# Mutating an antibody Fv against a bacterial nucleotidyltransferase domain

The surface covered by this Fv combined an N-terminal helix, bearing both charged and nonpolar side chains, with an acidic helix end and the loop after it. The target was a bacterial polymerase beta nucleotidyltransferase domain-containing protein. All structures and outcomes below were model predictions, and none was tested experimentally.

Target sequence: MIKATPEQLKIISAILAVHVPGVEARVFGSRITGTPKDYSDLDLALVGAAKLDTAVIGNLREAFEESDIPFRVDIIDWHSISKEFQKIILKKYEVLTP

Starting Fv: VH: QVQLVQSGAEVKKPGSSVKVSCKASGGTLNPLINHWVRQAPGQGLEYLGYILHNYDRINYNEKFKGRVTITADKSTSTAYMELSSLRSEDTAVYYCARTDISPEGVYRQYWGQGTMVTVSS VL: DVVMTQSPLSLPVTLGQPASISCRSSQSVLSEYGINMLYWFQQRPGQSPRRLIYKASKRASGVPDRFSGSGSGTDFTLKISRVEAEDVGVYYCMQRLHKPYTFGQGTKLEIK

This is the structural model for those sequences.
């Protein structure tokens, strides 16, 4: 997990509220996932009622890029990953609260 | 077209206060963050601070410590900047800038027309 | 405060020719996570500023592709590949890594 200031967490929460209202965001560490990807500064798993629309995920990624957040925010859809990966995340995560 | 509309020009005496408003006109915006910037006559831009709409104030430029207050009214989608203990060097055009998201998910930055504040004896 | 220094301060350019504006910061604006918190704004005569470039190299929505940004750390460049009449105005760089956020002094672009 990266360090984020309370101010930065509020910006992230505001962006999530606009794009995915009512969706739980779980913060987890990319190193525990076993998924090959670039080093991530903040990993979010989005837990909707069902799989999120690809356009919604794309718009959300663009929103984080346009924001004043000085680190990358990697987003995954909870319902698009394996149950094994879900179990890994469930071992160590925090719910992002505004 | 959607625009940010700021309150009108003001002439103030030293030691008084001014409060500038900034509101969307011509459509619905989903405001995220409101920035405030000023520009003295013939000079460049100076950052004052910002507020996240629907949240507490987060950041002020410490140069203005204790003199600047940035607020937002959630029900009217209006942002405010108040500057107190005015001095002649506070004479400037004050701009609001808002980051918003369109229904298509496109982030846009809107700027108000500016509010001239003149501080003179 | 981080000082942002632009050069040149005045830039006369022939229509259709390229233009280049330099911005240097007194401290690095590259975050510990590898993101340059450097922005470019355009202010046309009599108008409010508008954002051109965010995070050093990304064009804001609606900005023509003749505008590009490059650089990292302390040295940044805004380029206009072919200057048009509508590009007249003052250009500002801004850093958003170190508080307070600060602007460069501006570069006035004029057509010769």
């Amino acid at each position: 997990m990266i360090k984020a200031t309370p101010e930065q967490l509020k910006i992230i929460s505001a962006i999530l509220a606009v794009h995915v209202p009512g969706v739980e965001a779980r913060v987890f560490g990319s190193r525990i996932t076993g998924t090959p990807k670039d080093y991530s500064d903040l990993d979010l798993a989005l837990v909707g009622a069902a799989k999120l629309d690809t356009a919604v995920i794309g718009n959300l990624r663009e929103a984080f890029e346009e924001s004043d957040i000085p680190f990358r925010v990697d987003i995954i859809d909870w319902h698009s990953i394996s149950k094994e990966f879900q179990k890994i995340i469930l071992k160590k995560y925090e719910v992002l609260t505004p | 077209q959607v625009q940010l509309v700021q309150s009108g020009a003001e002439v103030k005496k030293p030691g008084s206060s001014v409060k500038v408003s900034c509101k969307a006109s011509g459509g619905t915006l989903n405001p995220l963050i409101n920035h405030w910037v000023r520009q003295a006559p013939g000079q460049g831009l100076e950052y004052l601070g910002y507020i996240l709409h629907n949240y507490d104030r987060i950041n002020y430029n410490e140069k203005f410590k204790g003199r600047v207050t940035i607020t937002a009214d959630k029900s009217t989608s209006t942002a405010y900047m108040e500057l107190s203990s005015l001095r002649s060097e506070d004479t400037a055009v004050y701009y609001c800038a808002r980051t918003d998201i369109s229904p298509e998910g496109v982030y846009r930055q809107y700027w108000g027309q500016g509010t001239m504040v003149t501080v003179s004896s | 405060d981080v000082v942002m220094t632009q050069s040149p301060l005045s830039l006369p350019v022939t229509l259709g020719q390229p233009a280049s504006i330099s911005c240097r910061s007194s401290q690095s604006v590259l975050s510990e996570y590898g993101i340059n918190m450097l922005y470019w704004f355009q202010q046309r005569p009599g108008q409010s500023p508008r954002r051109l470039i965010y995070k050093a190299s990304k064009r804001a929505s609606g900005v023509p592709d003749r505008f590009s940004g490059s650089g990292s750390g302390t040295d940044f460049t805004l380029k206009i590949s072919r200057v048009e009449a509508e590009d007249v105005g003052v250009y500002y760089c801004m850093q958003r890594l170190h508080k307070p956020y600060t602007f460069g002094q501006g570069t006035k672009l004029e057509i010769k």

Binder residues are marked VH or VL, and all others belong to the target. Numbering is sequential along each chain and follows no antibody scheme. Each mutant was made from, and compared with, the best design so far, called the reference.

## VH R57F

VH Arg57, in CDR-H2, had no lasting contact with the target. Adding R57F was predicted to make binding tighter, and this mutant became the reference.

The ring lay against Glu7 and Lys10, probably covering the nonpolar stems of these charged side chains. Elsewhere, the VH Glu104 backbone gained a hydrogen bond to Asn59.

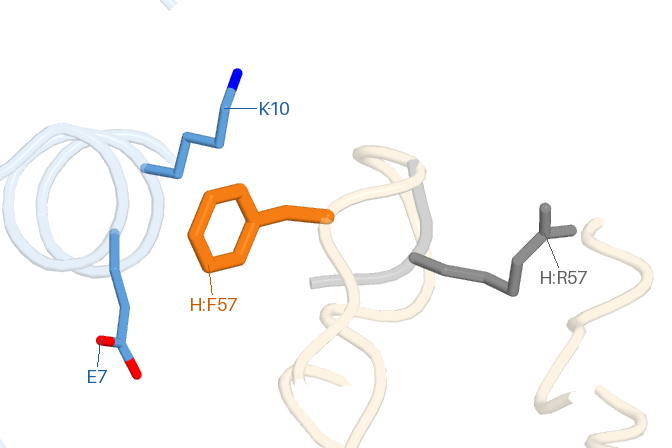
VH R57F beside target Glu7 and Lys10, with the old side chain gray, the new one orange and target residues blue. Throughout, dashed lines are the polar contacts of just the one model drawn; the description keeps to bonds found in a majority of the models.

## VH E104S

VH Glu104, in CDR-H3, reached Asn59 through that backbone hydrogen bond. E104S seemed binding-neutral in the model and was not kept.

Serine made the same bond, suggesting that the main chain mattered more here than the side chain.

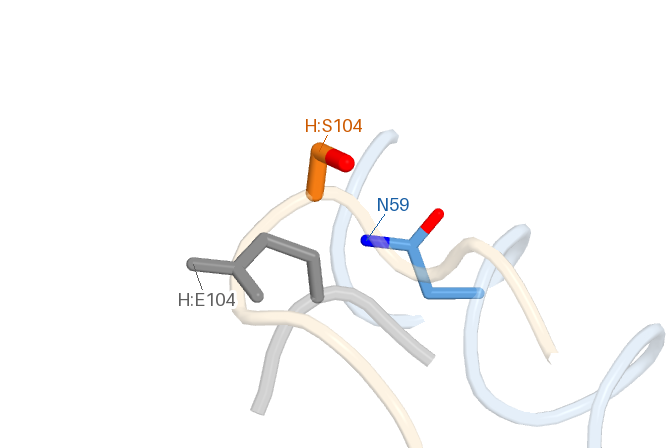
VH E104S with target Asn59.

## VL M37N

VL Met37, in CDR-L1, rested against Asp68 and Pro70 in the target loop. The M37N mutant was predicted to bind less tightly than the reference.

Asparagine still touched Pro70 but lost Asp68, and the hydrogen bond from VL Tyr39 to Asp68 also disappeared. The shorter, polar side chain probably filled this space poorly.

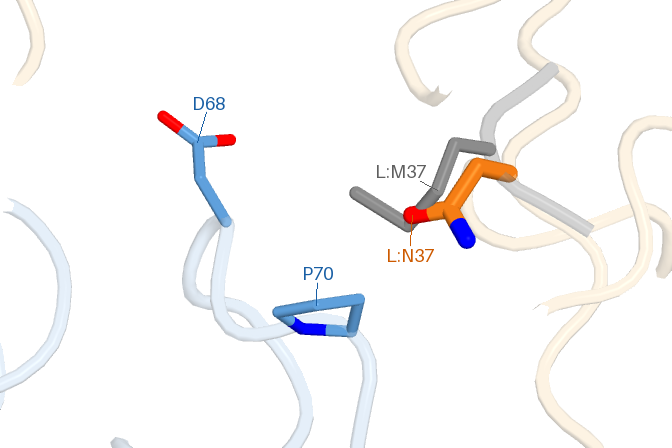
VL M37N with target Asp68 and Pro70.

## VL M37F

M37F put an aromatic ring where VL Met37 met Asp68 and Pro70. Predicted binding worsened sharply.

The complex could not be modelled reliably, so there were no contacts to interpret. A rigid ring may not have fitted where flexible methionine did.

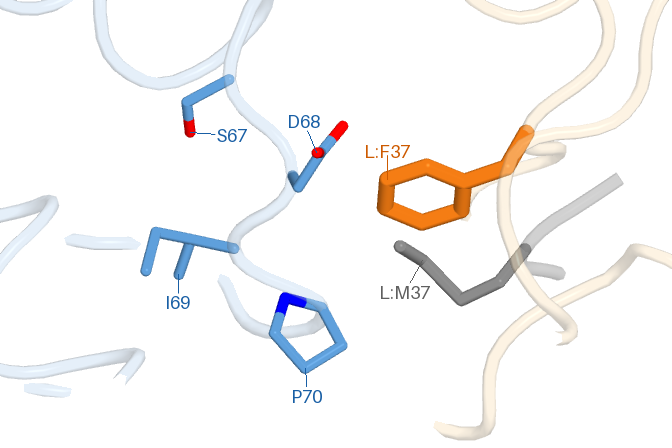
VL M37F with target Ser67, Asp68, Ile69 and Pro70.

## VL M37Q

M37Q placed a polar side chain of roughly methionine's length beside Asp68 and Pro70. The computed outcome was a less stable complex, so VL Met37 stayed.

Glutamine, like asparagine, kept Pro70 and lost Asp68. Length alone apparently could not replace methionine's nonpolar character.

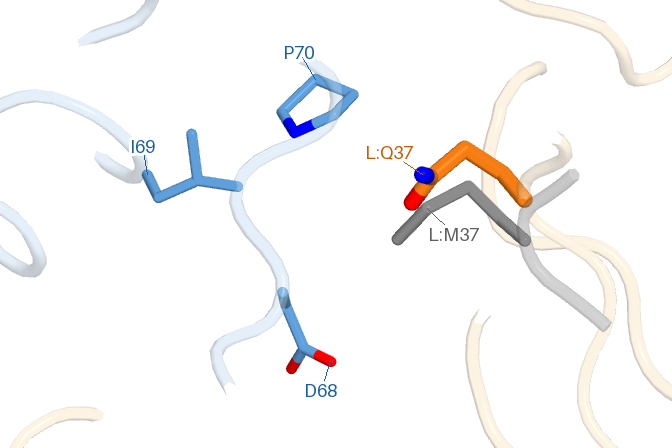
VL M37Q with target Asp68, Ile69 and Pro70.

## VL E32D

VL Glu32, in CDR-L1, only grazed the target's Tyr39. The E32D change left predicted affinity about the same and was set aside.

Aspartate made equally little contact, so shortening this peripheral acid probably cost nothing important.

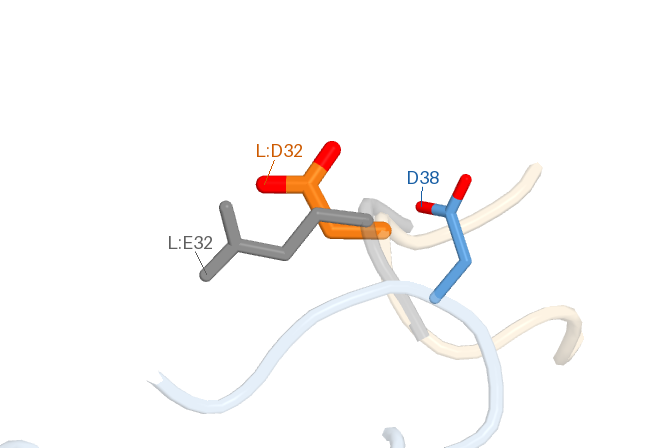
VL E32D near target Asp38.

## VL Y39E

VL Tyr39, in CDR-L1, formed a hydrogen bond with Asp68. Introducing Y39E was expected to weaken binding, and tyrosine was retained.

Glutamate found no stable partner, and VL Lys55 lost its hydrogen bond to the Ser67 backbone. Replacing a hydrogen bond donor with a negative charge likely suited this acidic patch poorly.

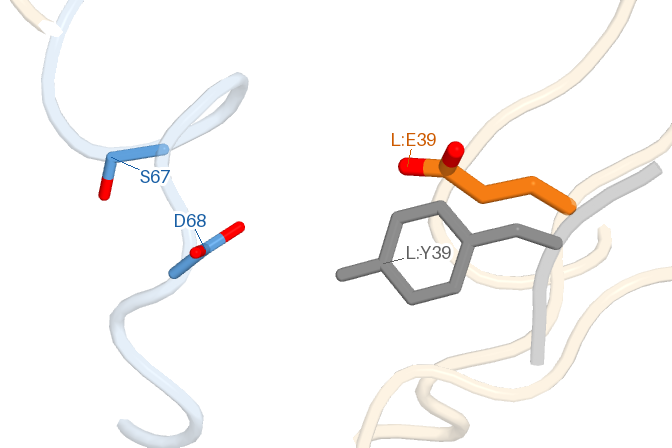
VL Y39E with target Ser67 and Asp68.

## VH Y55W

VH Tyr55, in CDR-H2, touched Ala14 and Pro98 and hydrogen-bonded to the Ala14 backbone. Y55W looked neutral for modelled binding, so the reference stood.

Tryptophan kept only the packing against Ala14. Its larger ring may have offset the losses, or those contacts may have contributed little.

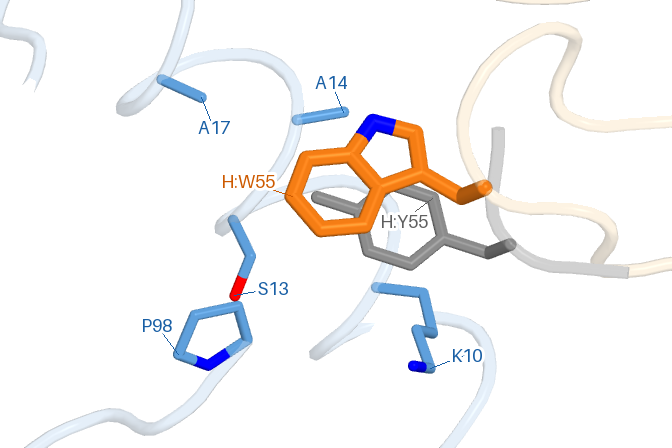
VH Y55W with target Lys10, Ser13, Ala14, Ala17 and Pro98.

## VH Y107L

VH Tyr107, in CDR-H3, lay against Glu66 and Ser67. The Y107L mutant was predicted to bind far more tightly than the reference, and replaced it.

Leucine kept both contacts and added Ile15 and Ala63, bridging the two helices. VH Ile101 also gained Ala14, although the VH Glu104 bond to Asn59 was lost. The compact, branched side chain probably settled into a nonpolar recess that tyrosine fitted less well.

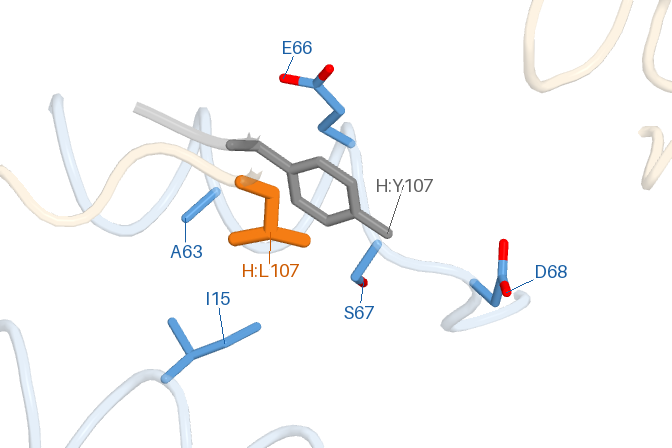
VH Y107L with target Ile15, Ala63, Glu66, Ser67 and Asp68.

## VH Y55K

In the new reference, VH Tyr55 leaned on Lys10 and Ala14. Predicted binding worsened with Y55K, and the mutation was dropped.

Lysine merely brushed Lys10. Since tryptophan had been tolerated, the likely costs were losing a broad ring and bringing two positive charges together.

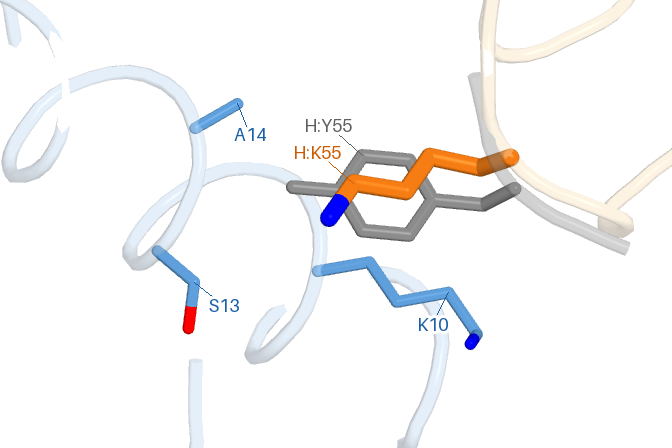
VH Y55K with target Lys10, Ser13 and Ala14.

## VH N30D

VH Asn30, in CDR-H1, sat against Val18. N30D destabilized the modelled complex and was not kept.

Aspartate hardly reached Val18, and VH Leu107 lost contact with Glu66. Asparagine and aspartate are similar in shape, so the penalty probably came from placing a charge beside a nonpolar surface.

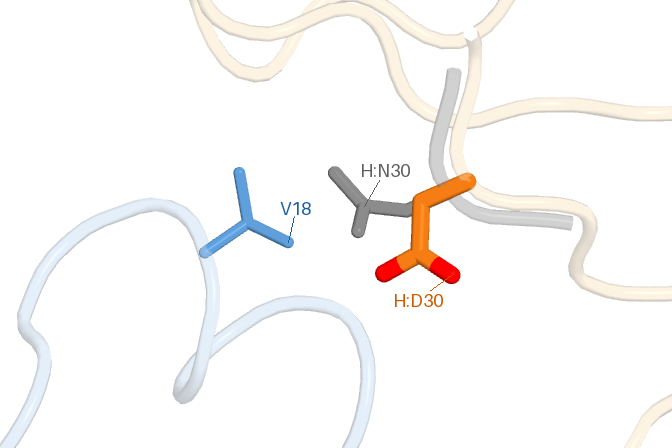
VH N30D with target Val18.

## VL Y54W

VL Tyr54, a framework residue, contacted Glu66. The Y54W change did not appreciably alter computed affinity, and tyrosine stayed.

Tryptophan covered both Glu65 and Glu66, while VH Leu107 lost Glu66. The gain and loss may have cancelled.

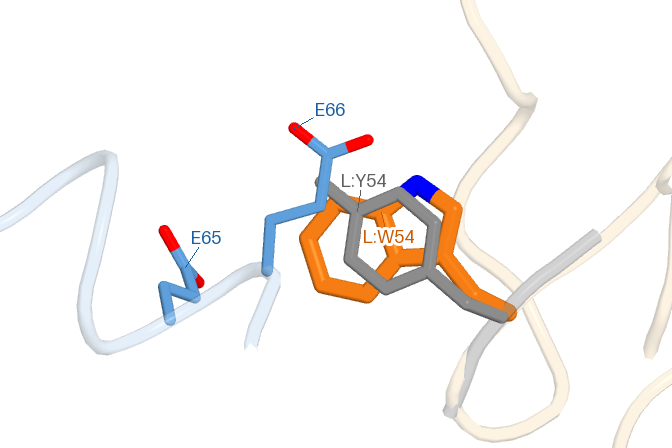
VL Y54W with target Glu65 and Glu66.

## VL Y101V

VL Tyr101, in CDR-L3, made only glancing contact with Glu7. Adding Y101V was predicted to make binding weaker, so it was discarded.

Valine had no consistent target contact, but so small a loss hardly explained the result. The tyrosine may have supported neighbouring loops where VH and VL meet.

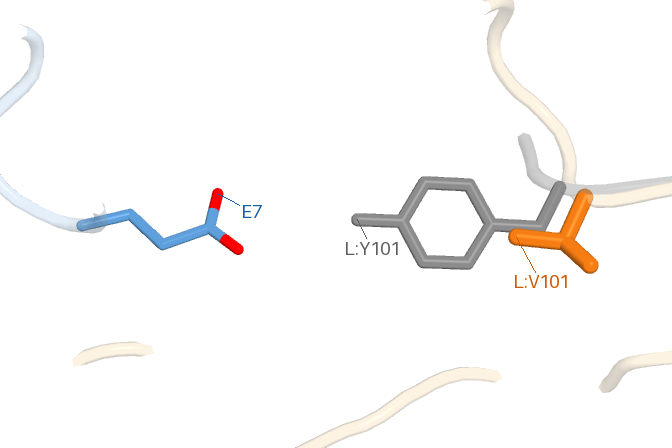
VL Y101V near target Glu7.

## VH G105S

VH Gly105, in CDR-H3, made a backbone hydrogen bond to His19. G105S appeared to leave predicted binding about level and was not carried forward.

Serine only skimmed His19 and Asn59, and VH Leu107 lost Ile15. New contacts from VH Pro103 to Val18 and VH Val106 to Glu62 may have compensated.

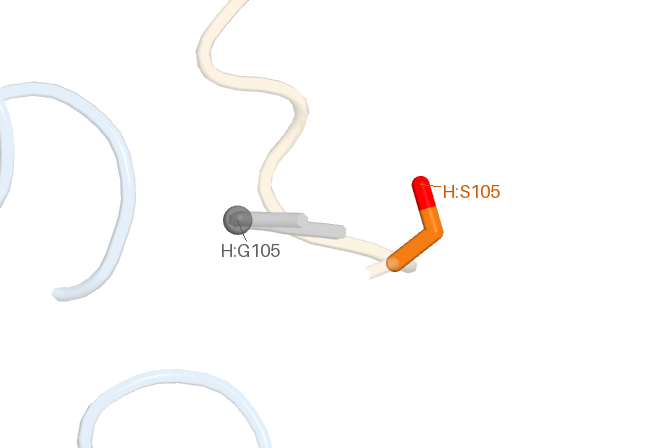
VH G105S, with the old binder laid onto the new pose and no target residue close enough to be drawn.

## VH V106P

VH Val106, also in CDR-H3, had no persistent partner on the target. The V106P mutant was predicted to bind more tightly and became the reference.

Proline packed against Glu62. The backbone hydrogen bond to His19 passed from VH Gly105 to VH Ser102, and VH Asp56 formed a salt bridge with Lys10. Meanwhile, VH Tyr55 lost Lys10 and VH Leu107 lost Ile15. Because proline restricts backbone rotation, it may have held the loop in a favorable shape.

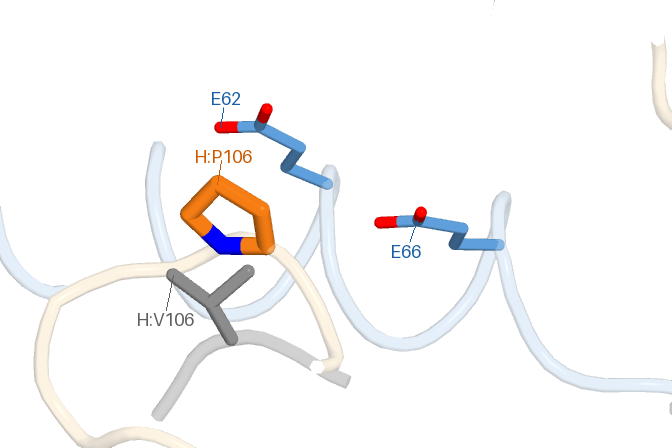
VH V106P with target Glu62 and Glu66.

## VL R96Q

VL Arg96, in CDR-L3, lay against Asp68 and formed a salt bridge with it. Modelled binding held with R96Q, and the reference was unchanged.

Glutamine hydrogen-bonded to Asp68, suggesting that a neutral donor was enough here.

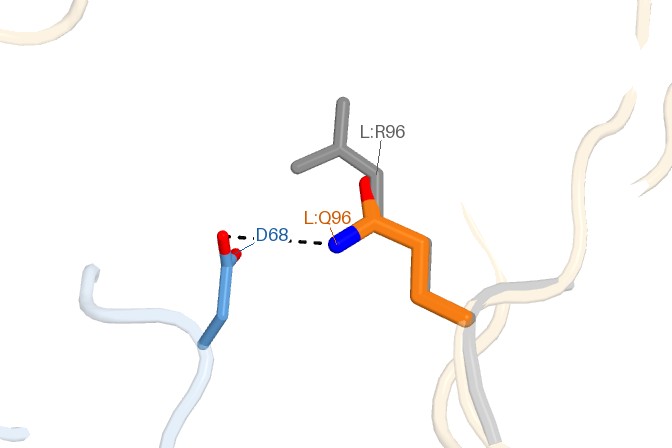
VL R96Q with target Asp68.

## VH L107R

VH Leu107 touched Ala63, Glu66 and Ser67, and its backbone hydrogen-bonded to Glu66. The predicted outcome of L107R was a much less stable complex, so leucine remained.

Arginine gained a salt bridge with Glu62 and a hydrogen bond to the Asn59 backbone, but lost Ser67 and the bond to Glu66. The VH Asp56 salt bridge to Lys10 also broke. The new polar contacts probably could not repay the cost of fitting a long, charged side chain into a site suited to leucine.

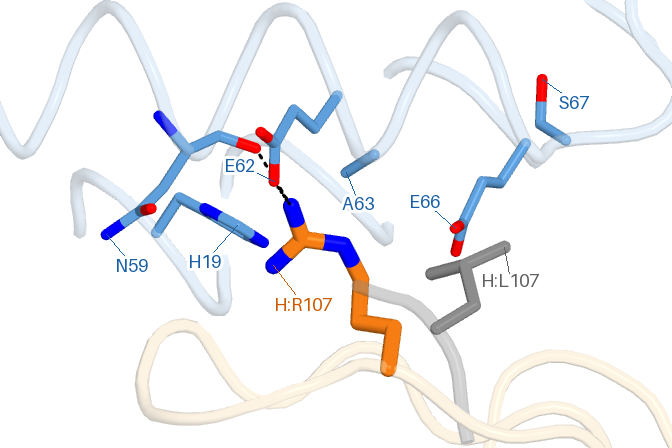
VH L107R with target His19, Asn59, Glu62, Ala63, Glu66 and Ser67.

## VH R57F, Y107L and V106P together

The best design carried these three VH mutations and an unchanged VL. It was predicted to bind far better than the starting Fv, and its interface was modelled with confidence.

Final Fv: VH: QVQLVQSGAEVKKPGSSVKVSCKASGGTLNPLINHWVRQAPGQGLEYLGYILHNYDFINYNEKFKGRVTITADKSTSTAYMELSSLRSEDTAVYYCARTDISPEGPLRQYWGQGTMVTVSS VL: DVVMTQSPLSLPVTLGQPASISCRSSQSVLSEYGINMLYWFQQRPGQSPRRLIYKASKRASGVPDRFSGSGSGTDFTLKISRVEAEDVGVYYCMQRLHKPYTFGQGTKLEIK

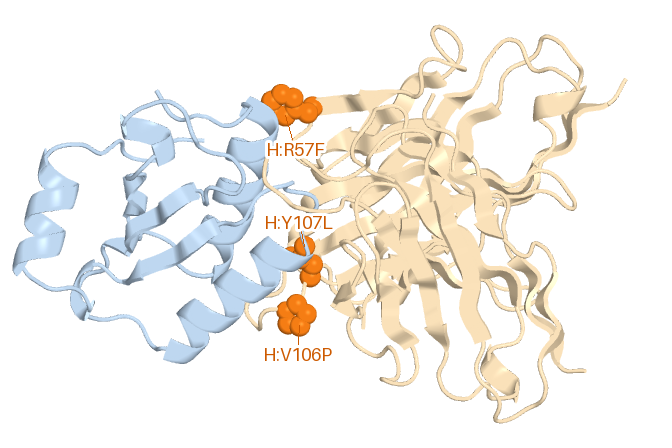
The final complex, with the target pale blue, the binder pale orange and side chains that differ from the start as orange spheres.

## What this target wanted from a binder

Along the helices, the predictions favored well-fitted nonpolar side chains, even beside charged residues. Compact VH Leu107 against Ala63, Glu66 and Ser67 gave the largest gain, with further help from VH Phe57 across Pro6, Glu7 and Lys10, and rigid VH Pro106 against Glu62. An aromatic ring at VH 55 and neutral asparagine at VH 30 were also preferred.

At the target loop, they favored flexible, nonpolar VL Met37 against Asp68 and Pro70, with hydrogen bond donors for Asp68 at VL 39 and VL 96. VL Tyr101 was worth keeping despite little direct contact. The salt bridges from VL Arg51 to Glu66 and VL Lys99 to Glu7 also featured in the final interface, as did hydrogen bonds from VL Lys55 to the target backbone, but no mutant probed them.

The substitutions tried at VH 104, VH 105, VL 32 and VL 54 made little difference. The predictions argued against tyrosine or arginine at VH 107, amides or phenylalanine at VL 37, acids at VH 30 or VL 39, lysine at VH 55 and valine at VL 101.